# Fitting a nanobody to a DUF3846 domain-containing protein

The target, a DUF3846 domain-containing protein: MKGLVFDTENRMQFKDFGEPLLDSLQKEVGGYIEVVHPKYLPEGLCMVVDDEGRLKGSAINNIASVLYGTPEHGQPIVGNAVILREGFVAGERDFVSLTEDDETGLILMLFALGISIKDESEAE

The starting binder, a 116-residue nanobody: QLQLVESGGGLVQAGGSMRLSCAASGSIIDDVVGWHRQAPGKQRELVAAIYSSGTYYDDSVKGRFTISRDNTKNTVYLQMNSLKVEDTAVYYCARLPLRLRARLYWGQGTQVTVSS

Predicted structure:
Amino acid sequence: MKGLVFDTENRMQFKDFGEPLLDSLQKEVGGYIEVVHPKYLPEGLCMVVDDEGRLKGSAINNIASVLYGTPEHGQPIVGNAVILREGFVAGERDFVSLTEDDETGLILMLFALGISIKDESEAE
Amino acid sequence: QLQLVESGGGLVQAGGSMRLSCAASGSIIDDVVGWHRQAPGKQRELVAAIYSSGTYYDDSVKGRFTISRDNTKNTVYLQMNSLKVEDTAVYYCARLPLRLRARLYWGQGTQVTVSS
């Protein structure tokens, strides 16, 4: 299962998630998963985050927060975030791997949003 | 430190042509490289990008601008034809390495002024 990870240090990484997928996603985000649909994310993609990340006081994820629209709404994304495609498997909604077109589209989206996303680690 | 050195730019009459260059201090073969522009009072916007499997152009420049690269010189070129007054902006070369940490690197910016 191929996804894109944004971490809390303003980095991104394409990553293959092993089976069982739920365990792999929970390990990556650091808790039980929640699915959100960020404002700037291409159609058919979703973002997986820690369901209780704000309660745990997890660090702000700047890249994920910009995708979500936090500067306009004031609610940040915290902890690691995973981008996956949503699809239908046996007539039910489920996660599927990012396609090559999805990867290209995500890269171009991040490149385009880069005019609005500064690397916050440079301020340290 | 990765460096991007931009060259070209200046004053040109509407309908004219200009070529921008962006030289990187390291290999760009696996990167996204391109230009954003920022007109006075406007937000910076993506103009064109080149990557391993293709190119991207904003609709406002499609058919007029051509992005290309020379991997042996680690340099990207933006050929701008049929220039319009609306193309007047500071043009920033940008680089997004894909391998390890995704950091966006910016050039210093180059003024392009299109006069009527």

The site has two parts. A target helix presents Thr104, Ile107, Leu108 and Phe111, with binder Val32, His36, Leu46, Ala49, Ala94, Leu96 and Leu104 gathered around Phe111. Nearby, a target strand carrying Asn10, Arg11 and Met12 meets CDR3, the nanobody's third binding loop.

All structures and binding effects described here are computed, and none has been measured. Residues are numbered sequentially along each chain, not by an antibody scheme.

## CDR3 and the target strand

With R101W and A102Q, the binder is predicted to hold the target about as well as before. Binder Arg101 rests against target Arg11, whereas tryptophan also reaches Val5, Asp7, Met12 and Gln13, hydrogen-bonding to the last. Binder Gln102 trades alanine's packing against target Met12 for a bond between backbones. The broader contact brings no net gain, so the starting design stays.

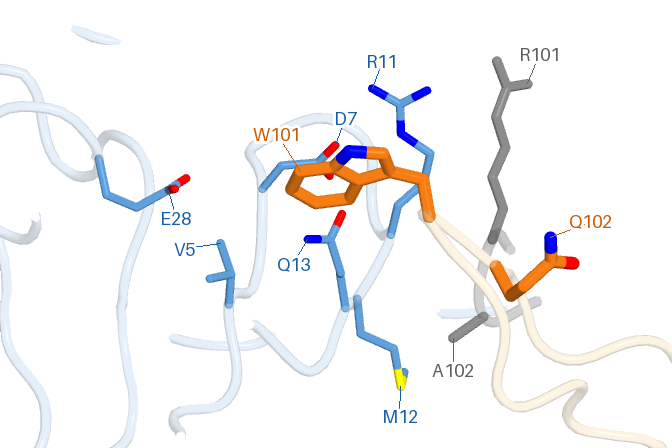
R101W and A102Q near target Arg11, Met12 and Gln13, with old side chains gray, new ones orange and target residues blue. Dashes in these pictures mark polar contacts in a single prediction; the text follows the consensus of the predictions, so the two can differ.

Summary for A102L: a large predicted improvement. Alanine reaches only target Met12, while leucine also meets Phe6 and Ile63, and its backbone hydrogen-bonds to that of target Asn10. The longer side chain probably fills a hydrophobic hollow, outweighing a lost contact between binder Val32 and target Ile107. This mutant becomes the best design so far.

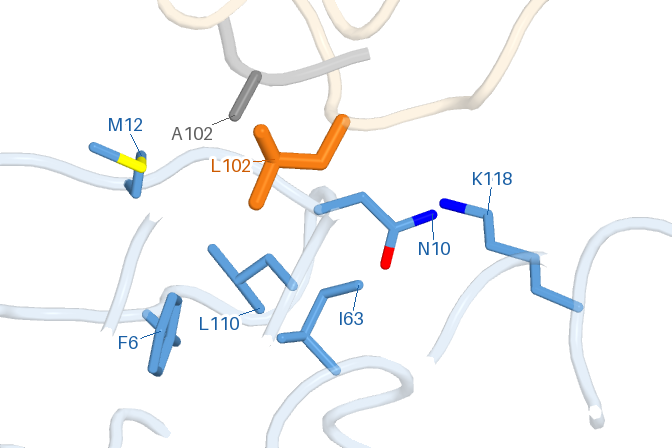
A102L among target Phe6, Asn10, Met12 and Ile63.

## CDR1, CDR2 and position 102

The V33T replacement seems to hurt predicted binding. Either side chain only grazes target Phe111, though binder Arg101 loses touch with target Arg11. The local contacts do not explain the result.

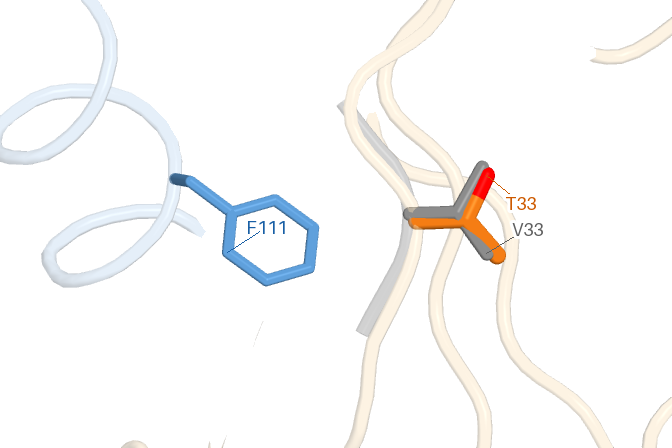
V33T beside target Phe111.

S53G and L102A together: likely a far poorer binder than the best design so far, by prediction. Binder Gly53 gives up a faint contact with target Thr104. Binder Ala102 loses leucine's packing and backbone bond, merely brushing target Ile117. The nanobody shifts, and its Tyr56 leaves target Leu108. Undoing A102L is the plausible cause, although S53G may contribute.

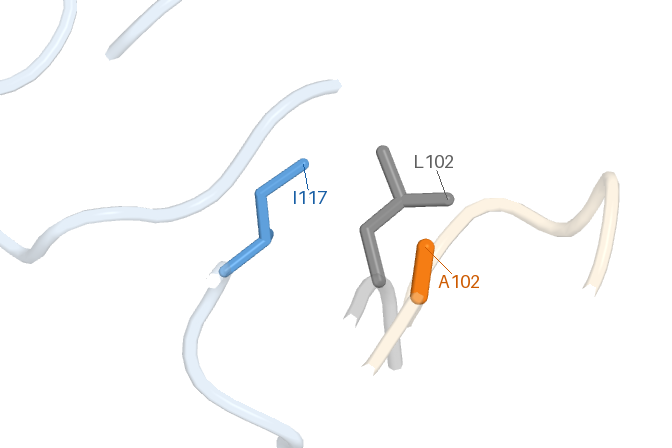
L102A near target Ile117, with the old binder laid onto the new pose.

If G34A and Y51L are introduced, binding is expected to weaken sharply. Beforehand, binder Gly34 lies just within reach of target Phe111, and binder Tyr51 leans on target Thr104. The mutant cannot be placed reliably on the target, so its contacts are unknown. Crowding near the phenylalanine or loss of the tyrosine ring could be responsible.

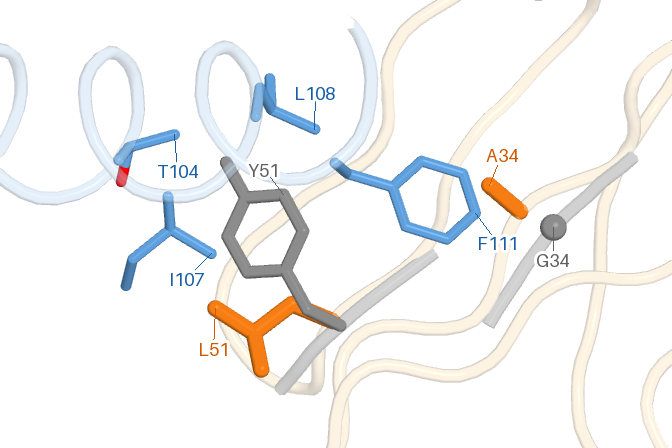
Y51L and G34A laid onto the earlier pose, near target Thr104, Ile107, Leu108 and Phe111.

Next, V32T versus the best design so far: the mutant is predicted to bind much more weakly. Threonine still meets target Phe111. Binder Trp106 gains contact with target Gly114, while binder Leu102 loses target Phe6. Since threonine resembles valine in shape, the cost may come from putting a polar hydroxyl beside a greasy ring.

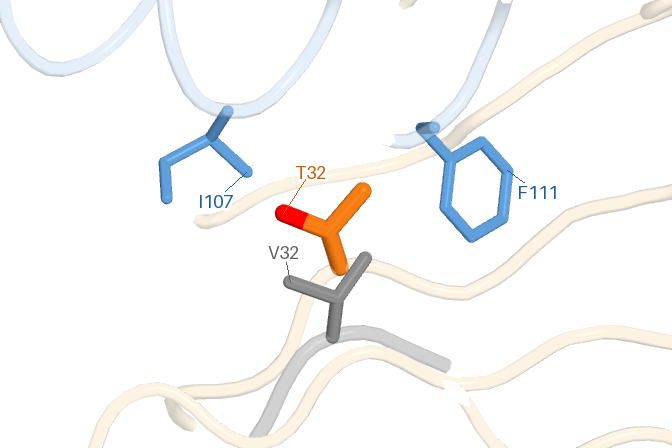
V32T beside target Ile107 and Phe111.

## Along CDR3

With L102H, the binder may well grip less tightly, according to the prediction. Histidine keeps target Met12 and adds Ile117, but loses Phe6, Ile63 and the backbone bond to Asn10. Binder Arg101 also leaves target Arg11. A flat, polar ring apparently suits this hollow less well than leucine.

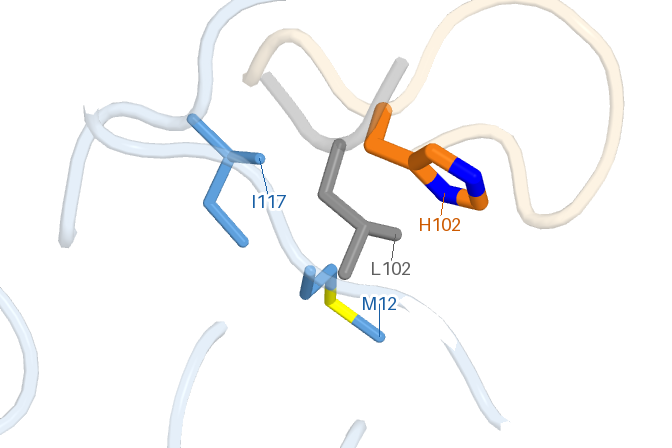
L102H near target Met12 and Ile117, with the old binder laid onto the new pose.

Summary for L98H with L100F: a predicted setback. Binder Leu98 sits against target Ile107, but histidine finds no lasting partner. Binder position 100 goes from skimming target Asn10 and Arg11 to pressing on Gln13. The nanobody shifts, and its Trp106 hydrogen-bonds to target Ser116. These gains may not repay the lost hydrophobic contact, but neither replacement is tested alone.

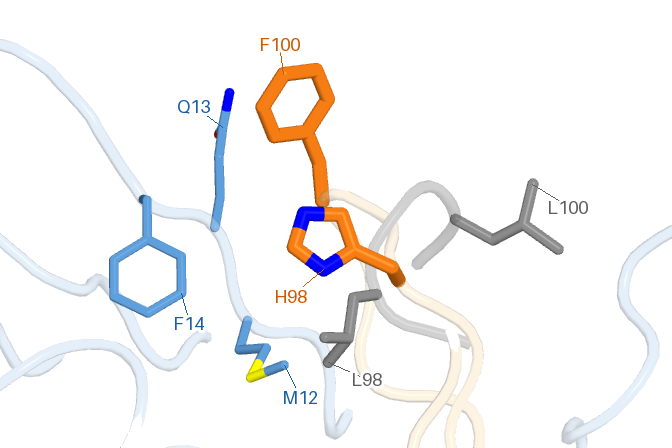
L100F and L98H near target Met12, Gln13 and Phe14, with the old binder laid onto the new pose.

The R103Y and L104Y pair seems to weaken modelled binding. Binder Arg103 lightly touches target Lys118 and Glu122, while tyrosine there makes no stable contact. Binder Tyr104 keeps leucine's contacts with target Phe111 and Gly114 and adds a hydrogen bond to the Phe111 backbone. Lost charge or added bulk may outweigh that bond.

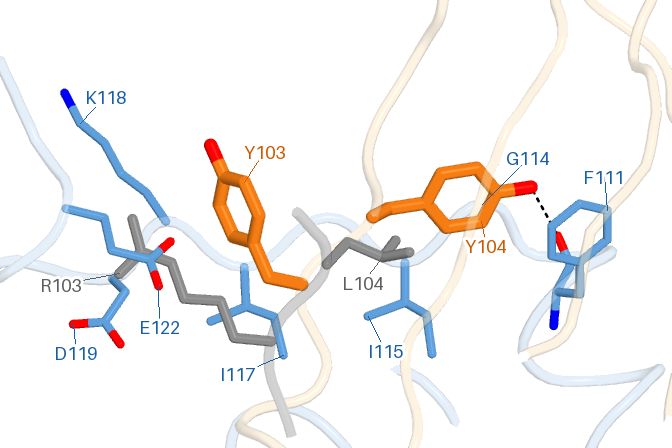
L104Y and R103Y near target Phe111, Gly114, Lys118 and Glu122.

## The helix face and CDR3 together

Y51S and R101W in the binder: a far poorer predicted fit than the best design so far. Serine loses tyrosine's contact with target Thr104, while tryptophan stays against target Arg11. The nanobody shifts and picks up other contacts, but its Leu102 exchanges target Phe6, Ile63 and the Asn10 bond for Phe14. R101W appears earlier in a neutral pair, which casts suspicion on Y51S without isolating it.

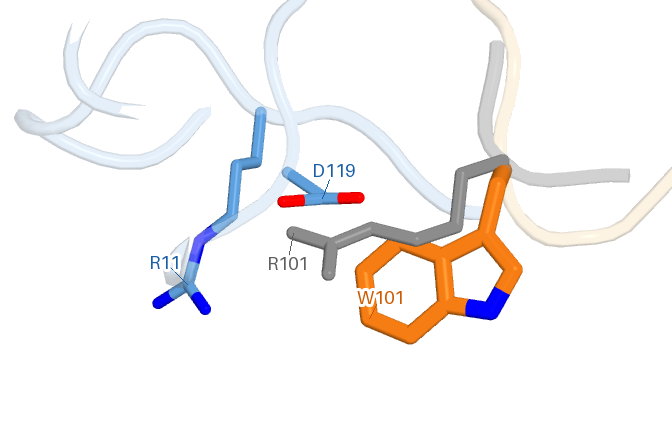
R101W near target Arg11 and Asp119, with the old binder laid onto the new pose.

If G34E and L104F are introduced, binding is expected to fall steeply. No trustworthy arrangement of the complex emerges. Both original binder residues border target Phe111, so a charged glutamate, a bulkier ring or both may disrupt the fit around it.

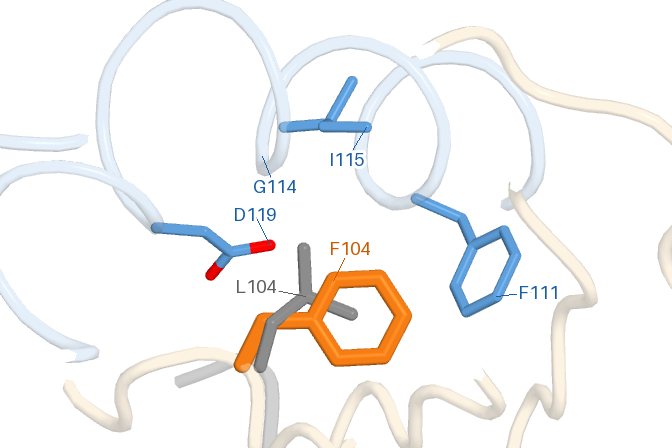
L104F laid onto the earlier pose, near target Phe111, Gly114 and Ile115.

Now G34F with L102V versus the best design so far: the mutant binds far more weakly in the prediction. Again, its placement is unreliable. Valine may fall short of leucine's reach toward target Phe6 and Ile63, and phenylalanine may crowd target Phe111. Every mutant replacing binder Gly34 fares this way, suggesting little room there, though each carries a second replacement.

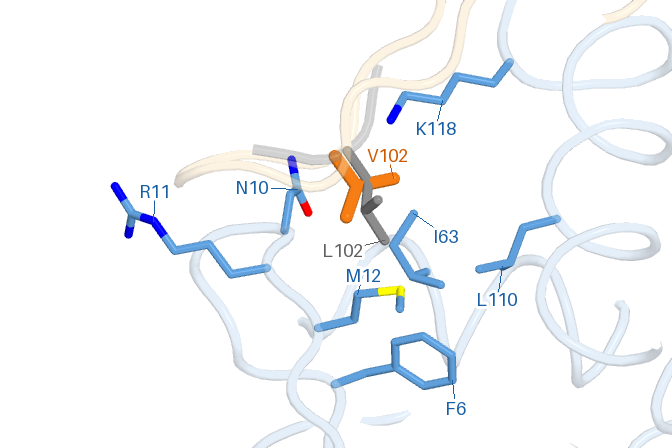
L102V laid onto the earlier pose, near target Phe6, Asn10, Met12 and Ile63.

## The CDR3 backbone

With P97V and L100G, the binder is predicted to hold the target more tightly. Binder position 97 has no lasting target contact before or after, and position 100 still only skims target Asn10 and Arg11. Binder Arg101 and Leu102 even lose target Arg11 and Phe6, respectively. Contacts do not explain the gain, but removing proline and adding glycine may let the loop relax. Both replacements are carried forward.

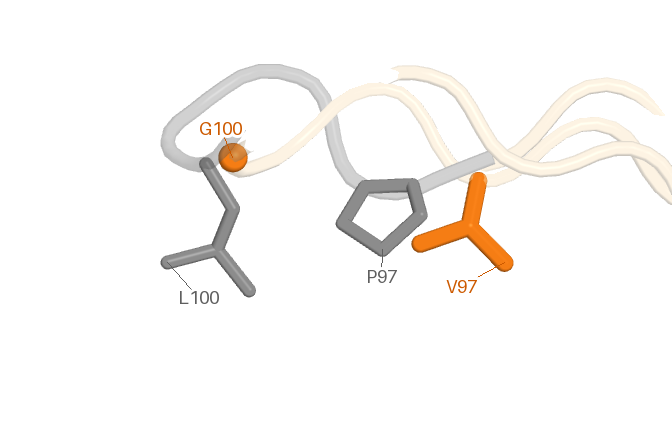
L100G and P97V, with no target residue close enough to draw.

Summary for G100L with L102G: a setback in computed binding. The restored binder Leu100 loses glycine's light touch on the target strand. Binder Gly102 surrenders the backbone bond to target Asn10 and the packing against Met12 and Ile63, only grazing Met12 and Ile117. Binder Leu96 also loses target Leu110. An emptied hollow is a likely cause, perhaps alongside a stiffer position 100.

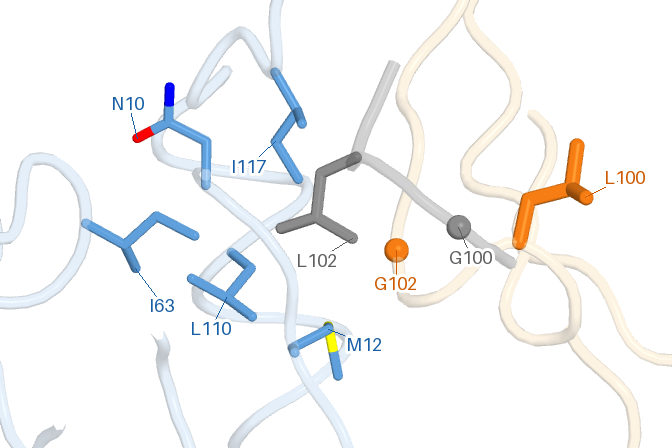
L102G and G100L near target Asn10, Met12, Ile63 and Leu110.

## Around the target helix

The S52G and Y56L pair seems to help predicted binding. Binder position 52 has no persistent target contact either way, and Leu56 meets target Leu108 as tyrosine does. Elsewhere, binder His36 gains a hydrogen bond to the target Ala112 backbone, and binder Leu98 and Leu102 reach target Met12 and Arg11, respectively. A salt bridge from binder Arg103 to target Glu122 is lost. The interface may settle more snugly, though neither replacement can take sole credit. Both are kept.

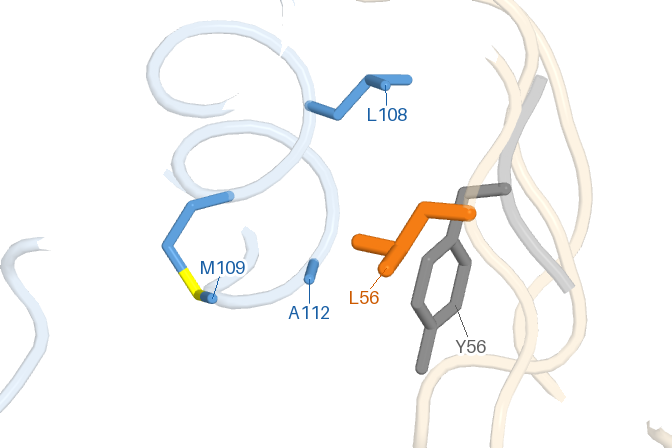
Y56L beside target Leu108, Met109 and Ala112.

L104V in the binder: predicted to be on par with the best design so far. Leucine touches target Phe111, Gly114 and Ile115, while the shorter valine keeps only Ile115. This position apparently tolerates a smaller hydrophobic side chain, but leucine stays.

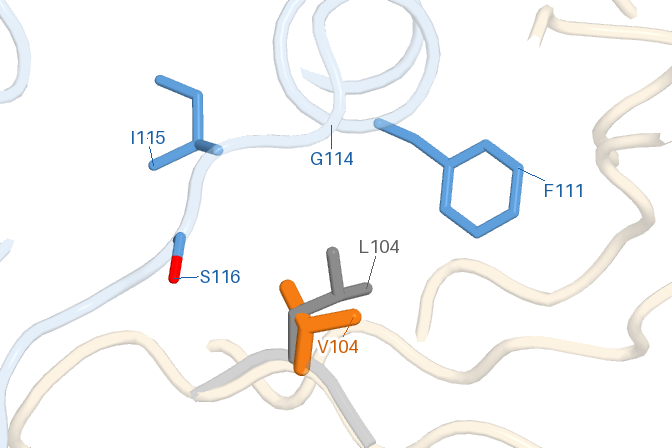
L104V near target Phe111, Gly114 and Ile115.

If R95H is introduced, binding is expected to stay about the same. Both side chains make only glancing contact with target Phe111, so there is probably little to gain or lose. Arginine stays.

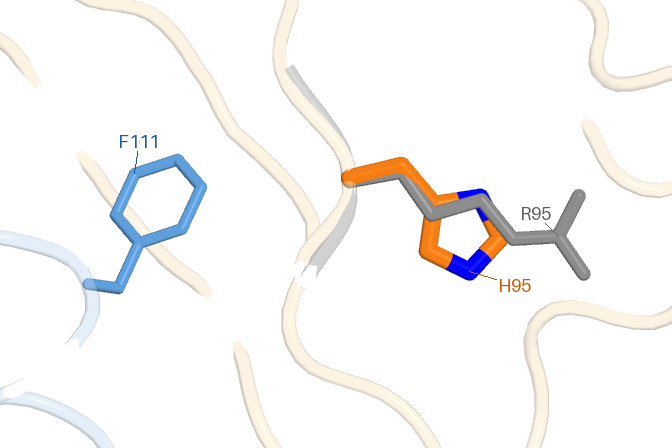
R95H beside target Phe111.

## The whole interface

The best design overall carries S52G, Y56L, P97V, L100G and A102L. It is predicted to bind far better than the start, with moderate confidence in the modelled interface.

Its sequence: QLQLVESGGGLVQAGGSMRLSCAASGSIIDDVVGWHRQAPGKQRELVAAIYGSGTLYDDSVKGRFTISRDNTKNTVYLQMNSLKVEDTAVYYCARLVLRGRLRLYWGQGTQVTVSS

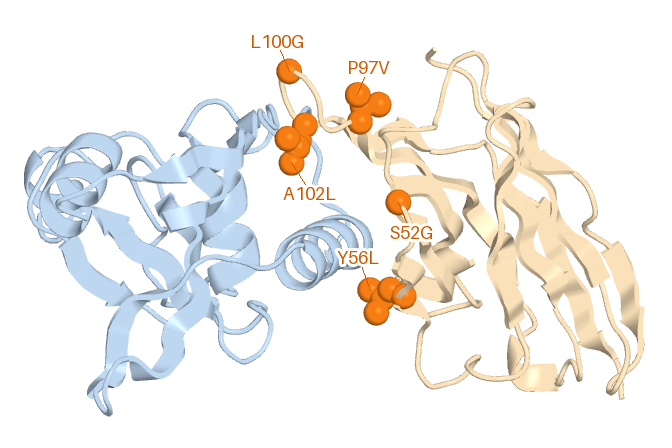
The final complex, with the target pale blue, the binder pale orange and side chains that differ from the start as orange spheres.

The predictions favor a binder that covers two hydrophobic patches. Around target Phe111, they favor a mostly nonpolar lining, here binder Val32, Leu46, Ala49, Ala94, Leu96 and leucine or valine at 104, with His36 bonding to the target backbone. Binder Tyr51, Leu56 and Leu98 cover the helix farther along. At target Met12 and Ile63, they favor leucine at binder position 102, the clearest single gain.

Glycine at binder positions 52 and 100 and valine at 97 are favored too, though only tested in pairs. The predictions argue against polar replacements at binder positions 32, 33 and 102, against shrinking Leu102 and, less certainly, against replacing Gly34, Tyr51 or Leu98 or putting an aromatic ring at 104.